User: What surface does this minibinder cover on its target, a nitroreductase from a Saprospiraceae bacterium?
Target sequence: MHPVSEIIRKRRAVFEGAFTGGEIPQAILNEILENANWAPTHKLTEPWRFILYSGEARQELSEIVGGAFKKFTPEDAFSEIKWRKIAQKPLQASATIVLLMQRDPKASLPEWEEEAAVACAIQNMWLTCAAYHIGAYWSSPGFLVNHGRELFDLPEGQSLLGLLYMGTVADDYWPTGERGDWQDKVVFRR
Starting binder sequence: GLTRAQILRHVRIALDPDPSSPDSREDELDRKVGYYASLTDEELEAAANALLADQFGPDYSLEDAQ

A model of the two together, with the target as the first chain:
Amino acid sequence: MHPVSEIIRKRRAVFEGAFTGGEIPQAILNEILENANWAPTHKLTEPWRFILYSGEARQELSEIVGGAFKKFTPEDAFSEIKWRKIAQKPLQASATIVLLMQRDPKASLPEWEEEAAVACAIQNMWLTCAAYHIGAYWSSPGFLVNHGRELFDLPEGQSLLGLLYMGTVADDYWPTGERGDWQDKVVFRR
Amino acid sequence: GLTRAQILRHVRIALDPDPSSPDSREDELDRKVGYYASLTDEELEAAANALLADQFGPDYSLEDAQ
């Protein structure tokens, strides 16, 4: 099996309950971000934008996400347990990337193409995390995504696609994944 | 006190890592909640309090979640 296949099949959502609180070296964070920039993009619009929260800035993100949950969650859907979980996530992570999409100002592409390009960039980051044994997962709850412009003071044409939480994990920990048979999803024309 | 159904709702919320994430699995969450649902009322309350204390600190309990 090709080495890239091993990394692709290793990639999993690894949630903050498994994070050990270690620091991710800046050189690795830089490589994660650089690999995002190698995602394919139609007409080279490169629509991905990122805000990295690490170190003491994680407290600021905790207040943003916890505050957003409290502000935008209907009273009948509110849960203190969920609020506490949400506010703790940035503090349990070693670093978190705010995942943004900047629409091309020429508006020459349908939005789905630029969203797909950002998703490819996110997948590149996730694969890089897996290669370094760094746990990561993409979170896109409505209380954040629907209010990203206000929460992060985004410029015109920019929107929030979620957060990538990243954390160190134990050396002997990695979750396994399952998939249905890929052959059921393929039609060959020969 | 809380009913069995109310405790299990708190447990489900505490166990749900993030329903918005790709790779999140409702079947895994159902299985974890199912373990708690198989416990007696006394065992369930003790296990739920242990879960909350593990996540939020030794002073946090079902009483605080109300």
């Amino acid at each position: 099996m090709h080495p890239v296949s091993e990394i692709i099949r290793k990639r999993r959502a690894v949630f903050e309950g498994a994070f050990t609180g270690g620091e991710i070296p800046q050189a690795i964070l830089n490589e994660i971000l650089e690999n995002a920039n190698w995602a394919p993009t139609h007409k080279l619009t490169e629509p991905w934008r990122f805000i990295l929260y690490s170190g003491e800035a994680r407290q600021e993100l905790s207040e943003i996400v916890g505050g957003a949950f409290k502000k935008f969650t209907p009273e009948d859907a509110f849960s203190e347990i969920k609020w506490r979980k949400i506010a703790q996530k940035p503090l349990q992570a070693s670093a978190t990337i705010v995942l943004l999409m900047q629409r091309d100002p020429k508006a020459s592409l349908p939005e789905w193409e630029e969203e797909a390009a950002v998703a490819c960039a996110i997948q590149n980051m996730w694969l890089t995390c897996a290669a370094y044994h760094i746990g990561a997962y993409w979170s896109s709850p409505g209380f954040l995504v629907n209010h990203g412009r206000e929460l992060f003071d985004l410029p015109e044409g920019q929107s929030l696609l979620g957060l990538l939480y990243m954390g160190t994990v134990a050396d002997d920990y990695w979750p396994t994944g399952e998939r249905g048979d890929w052959q059921d999803k393929v039609v060959f024309r020969r | 006190g809380l009913t069995r159904a109310q405790i299990l709702r708190h447990v489900r919320i505490a166990l749900d890592p993030d329903p918005s994430s790709p790779d999140s699995r409702e079947d895994e969450l159902d299985r974890k909640v199912g373990y708690y649902a198989s416990l007696t009322d006394e065992e369930l309350e003790a296990a739920a309090n242990a879960l909350l204390a593990d996540q939020f600190g030794p002073d946090y309990s079902l009483e605080d979640a109300q």

Reply: It covers two patches. Binder helices and the tail lie against the target helix bearing I81, R84 and K85, while a binder loop runs past target F15 and the Y137–S139 strand toward R11, R12 and R179. Every structure and outcome here is computed, with no binding measurements behind it.

User: Trial 1 pairs binder swaps S20D and D23E. S20 touches target S140 and P141; D23 forms salt bridges with the target's R11, R12 and R179. Should I prioritize this pair?

Reply: No, predicted binding falls, so the start remains the baseline. The variant has no reliable placement on the target, and this trial cannot separate the swaps.

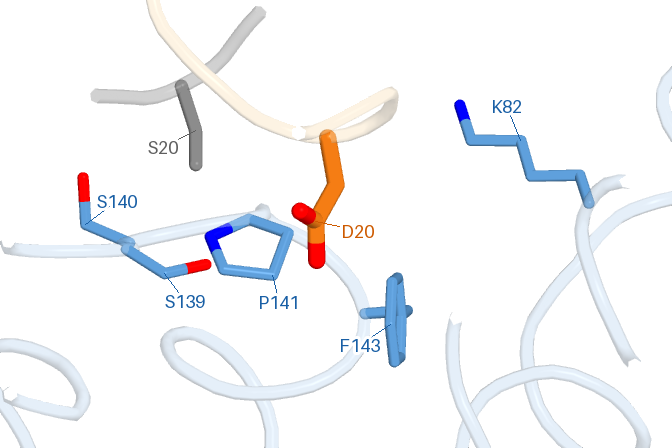
S20D overlaid on the earlier pose near target S139, S140 and P141, with the old side chain gray, the new one orange and target residues blue. These views use one predicted model apiece and draw its polar contacts as dashes; the discussion ignores those that don't recur across predictions.

User: Trial 2 is Y60F, in the binder's tail, where tyrosine rests against target I81 and R84. Is binding better afterward?

Reply: Better, yes, by prediction, and F60 joins the baseline. It keeps both contacts and adds target E80. Without the hydroxyl, the ring may settle more easily against the nonpolar parts of these side chains.

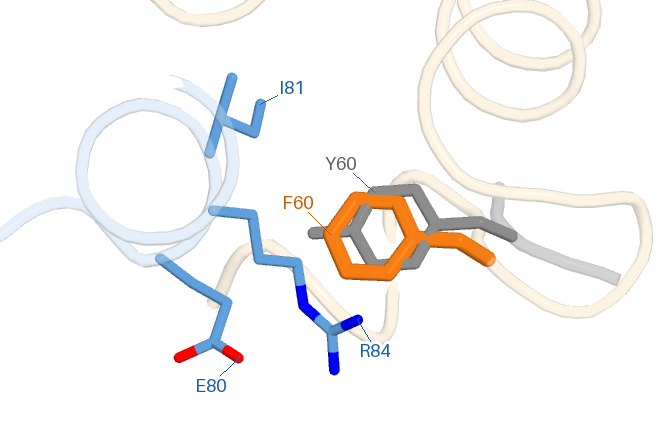
Y60F with target E80, I81 and R84.

User: Trial 3 is S21A. This loop serine touches target F15 and hydrogen-bonds to the backbone of W138. What does the swap do to the complex?

Reply: It is predicted to strengthen it, so A21 is kept. The hydrogen bond goes, but alanine nestles against target F15 and Y137. A methyl group probably suits these aromatic neighbors better than a hydroxyl.

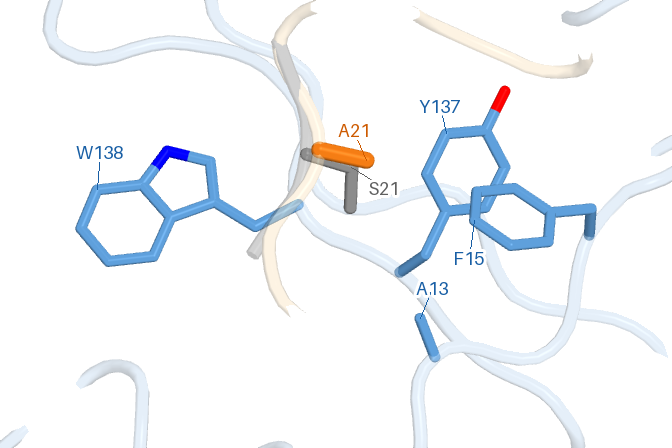
S21A with target F15, Y137 and W138.

User: Trial 4 is D23E alone, lengthening the acid that meets the target's arginines and A13. Would it hurt binding?

Reply: Yes, it's predicted to hurt badly, and D23 stays. No dependable pose emerges. The charge is unchanged, so perhaps this loop, as it stands, cannot accommodate the extra length.

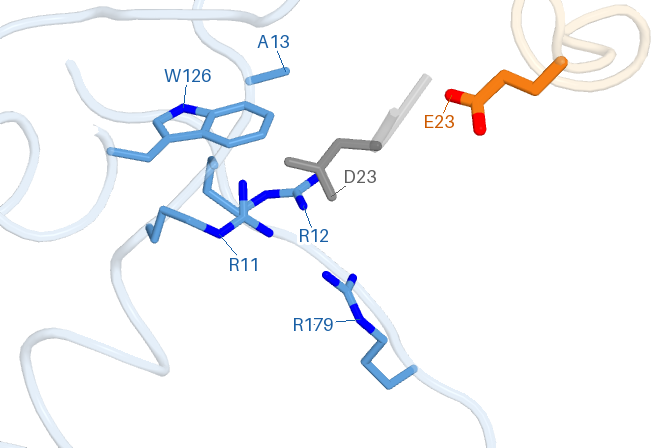
D23E overlaid on the earlier pose near target R11, R12 and R179.

User: Trial 5 combines A21S with L52F. A21 touches target F15 and Y137, and L52, in the binder's third helix, touches I81. Should I prioritize it?

Reply: No, expected binding drops sharply, and neither is kept. Serine regains its bond to target W138, and F52 still meets I81. Serine cost less before, so the bulkier F52 may add to the damage, though the contacts don't show how.

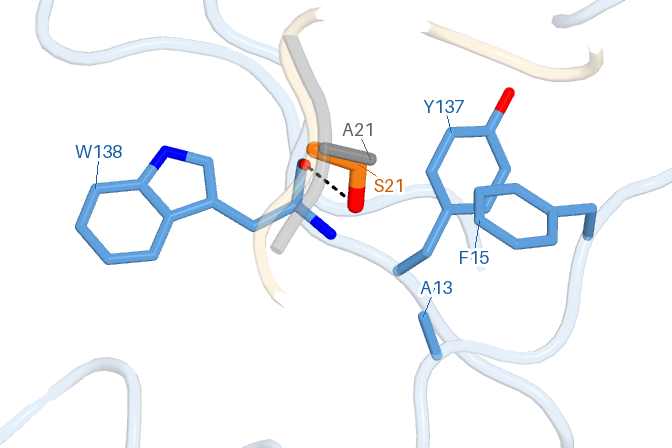
A21S with target F15, Y137 and W138.

User: Trial 6 pairs P22M with D23E. P22 lies against target W126 and W138, and D23 bridges to the arginines. Is binding better, or not?

Reply: Better, the prediction says, and both enter the baseline. M22 contacts target W138 and forms a backbone-to-backbone hydrogen bond with it, while E23 retains the salt bridges. Unlike proline, methionine has a backbone NH and more freedom to turn. Since D23E alone fares poorly, M22 plausibly lets the loop accommodate the longer acid.

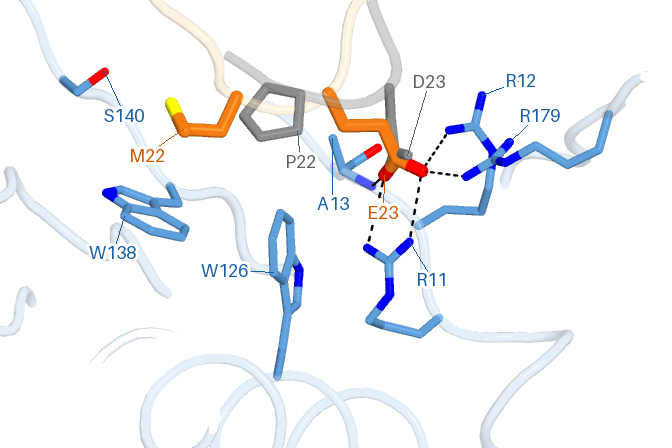
P22M and D23E with target R11, R12, W126, W138 and R179.

User: Trial 7 is S20D alone. S20 now bonds backbone-to-backbone with target S140 and touches S140 and P141. What happens to the complex's strength?

Reply: Nothing notable is predicted, so S20 stays. Aspartate preserves the backbone bond and the P141 contact, suggesting this side chain matters little. That points to D23E as the trouble in trial 1, although the loop has since changed.

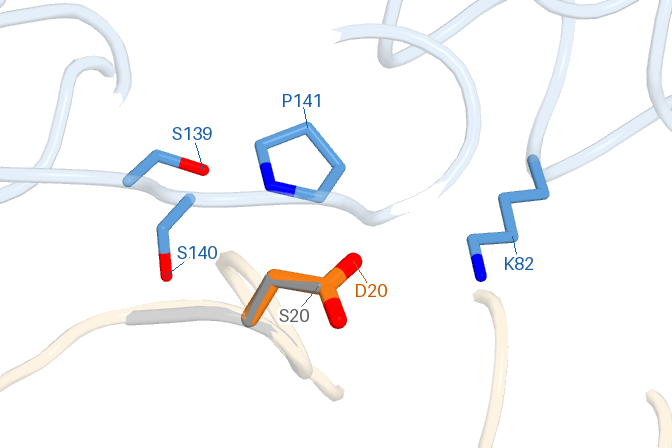
S20D with target S139, S140 and P141.

User: Trial 8 is F56H, in the third helix. The phenylalanine sits against target I81, R84, K85 and Q88. Would this hurt?

Reply: Yes, a large loss is predicted, and F56 stays. Histidine only grazes target I81, R84 and K85. Its smaller, more polar ring probably covers their hydrocarbon surfaces poorly.

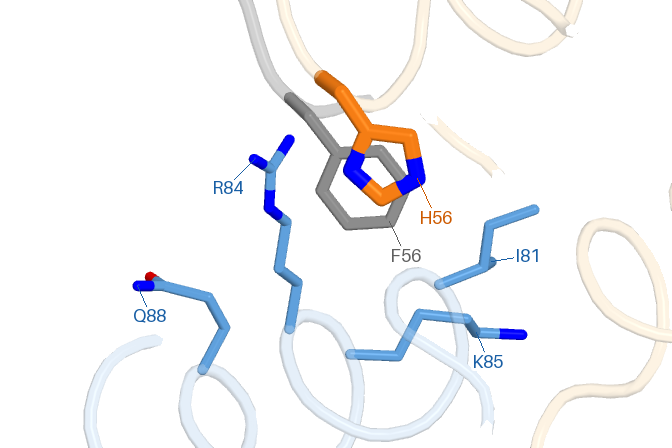
F56H with target I81, R84, K85 and Q88.

User: Trial 9 combines E23I and F60P. E23 pairs with the target's arginines, and F60 touches E80, I81 and R84. Should I prioritize it?

Reply: No, modelled binding falls steeply, so the baseline holds. The binder finds no convincing position. Isoleucine cannot form salt bridges and proline lacks the aromatic ring; either could be responsible.

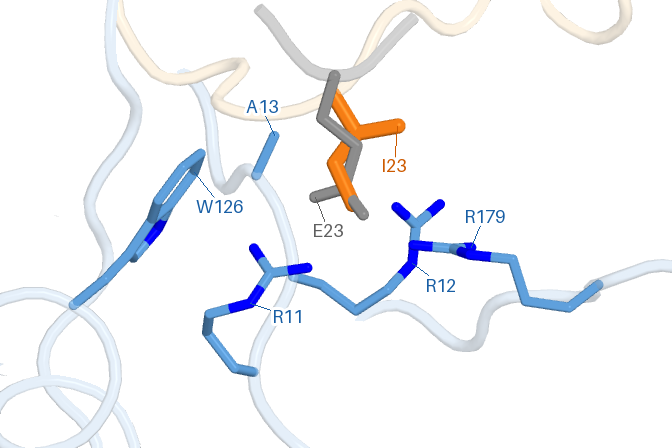
E23I overlaid on the earlier pose near target R11, R12 and R179.

User: Trial 10 is D16S with Q55K. The backbone of loop residue D16 bonds to target K85, and helix residue Q55 brushes K85 and Q88. Is binding better?

Reply: No, it's predicted to be much worse, and both are dropped. S16 keeps the bond and K55 skims target Q88, but binder P17 loses its hold on target F15 and K89. Both swaps make the binder more positive beside a lysine-rich surface, which may be the cause.

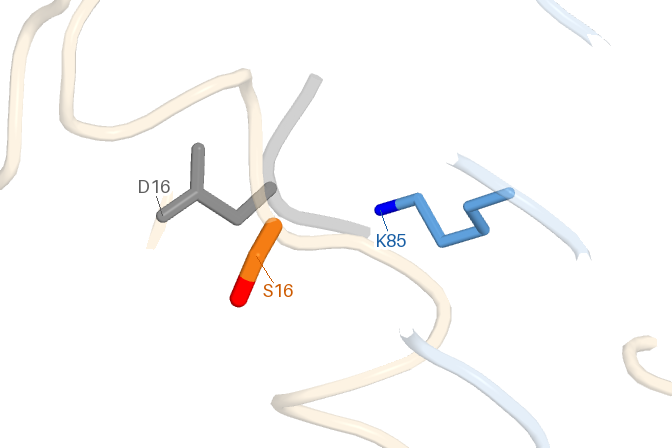
D16S with target K85.

User: Trial 11 is F56E, replacing the ring against target I81, R84, K85 and Q88 with an acid. What does that do to the complex?

Reply: It weakens it greatly in the prediction, so F56 remains. Glutamate makes no lasting contact despite the positive charges nearby. As with histidine, the likely problem is lost hydrophobic packing.

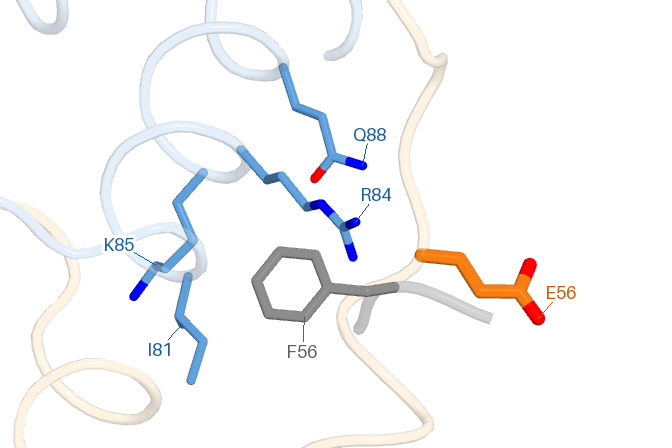
F56E with target I81, R84, K85 and Q88.

User: Trial 12 is I13E, in the first helix. I13 touches target I81 and K82, and its backbone bonds to K85. Would the swap hurt?

Reply: No real effect is predicted, and the baseline keeps I13. Glutamate still leans on target I81 and K82 and hydrogen-bonds to S79, while the bonds from binder positions 13 and 16 to K85 disappear. Gains and losses may cancel.

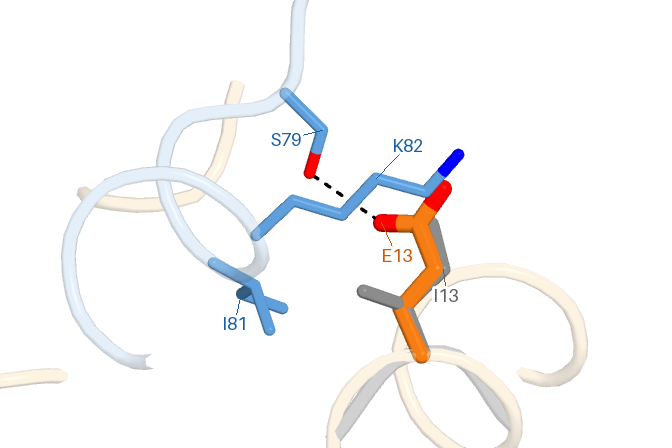
I13E with target S79, I81 and K82.

User: Trial 13 pairs R25Q with D64T. Loop residue R25 touches target F15 and the like-charged R12, and bonds to A13's backbone. D64, in the tail, grazes target E80. Should I prioritize these?

Reply: No particular reason; predicted binding is about unchanged, and neither is adopted. Q25 keeps only the F15 contact, and T64 still just brushes E80. Relief from charge repulsion may offset the lost contacts.

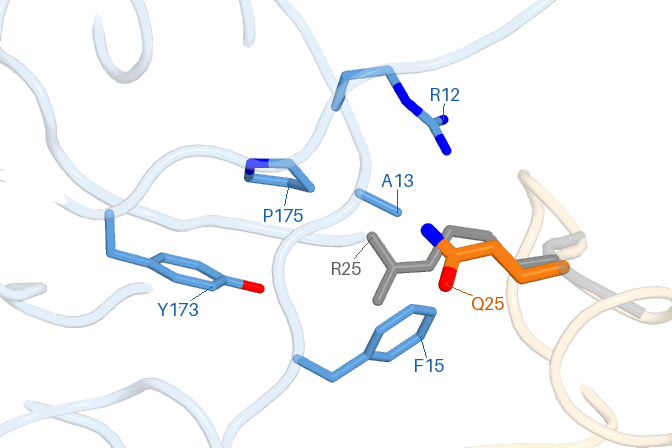
R25Q with target R12, A13 and F15.

User: Trial 14 is M22G. Methionine contacts target W138 through both side chain and backbone. Is binding better afterward?

Reply: No, far worse by prediction, with no trustworthy pose, so M22 stays. Glycine has a backbone NH too, so that alone seems insufficient. Proline and methionine both offer nonpolar bulk, while glycine offers none and may leave the loop too floppy.

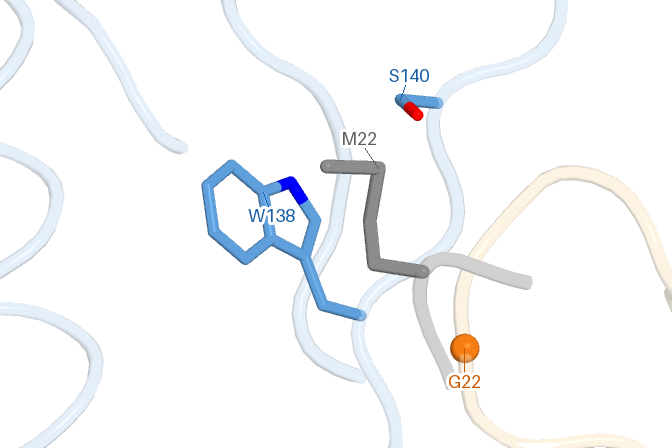
M22G with target W138 and S140.

User: Trial 15 combines L2A and I13E. L2, near the binder's N-terminus, has no consistent target contact; I13 meets target I81, K82 and K85. What does the pair do to the complex?

Reply: It is expected to strengthen it, and both join the baseline. E13 again bonds to target S79 and touches I81 and K82, and binder M22 now reaches target W126. I13E alone is neutral, so L2A appears to matter, by itself or in combination. A2 stays out of contact, leaving the gain without a clear explanation.

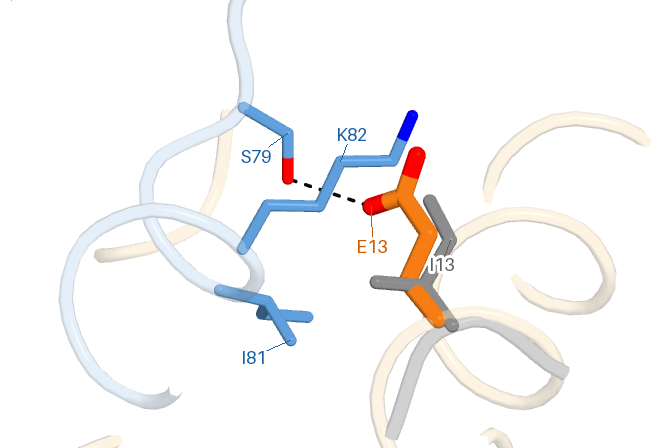
I13E with target S79, I81 and K82.

User: Trial 16 is D18A with S24D, both in the loop. D18 forms a salt bridge with target K89, bonds to S139 and touches Y137; S24 skims F15. Would they hurt?

Reply: Yes, severely, according to the prediction, and neither is kept. No credible pose remains. Losing D18's polar links is a plausible cause, but D24 could also disturb the loop.

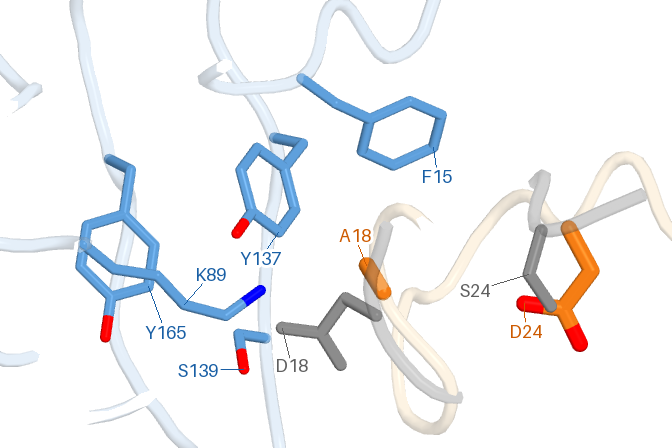
D18A and S24D overlaid on the earlier pose near target F15, K89, Y137 and S139.

User: Which design comes out best?

Reply: The one from trial 15, carrying L2A, I13E, S21A, P22M, D23E and Y60F. It is predicted to bind far better than the start, with a confidently modelled interface.
Final sequence: GATRAQILRHVREALDPDPSAMESREDELDRKVGYYASLTDEELEAAANALLADQFGPDFSLEDAQ

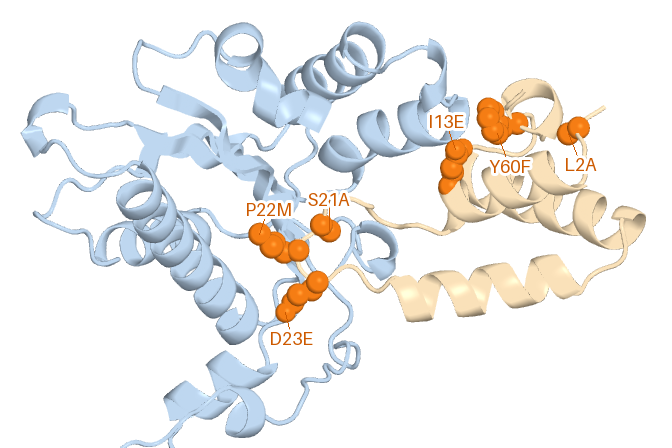
The whole final complex, with the target pale blue, the binder pale orange and side chains that differ from the start as orange spheres.

User: So what does this target want from a binder?

Reply: Along the target's I81 helix, the predictions favor hydrophobic cover: phenylalanine at binder positions 56 and 60, with leucine retained at 52. Position 13 accepts isoleucine or glutamate, the latter doing best alongside A2.

In the loop, they favor small, nonpolar A21 against target F15 and Y137, and M22 against W126 and W138. Acids meet the target's positive charges: D18 at K89, and position 23 at R11, R12 and R179, where glutamate succeeds only alongside M22. Positions 20, 25 and 64 appear more forgiving.

The predictions argue against polar replacements at 56, glycine at 22 and glutamate at 23 next to P22. They also disfavor removing the acids at 16, 18 or 23, and introducing F52, K55, D24 or P60, though those warnings rest on paired swaps.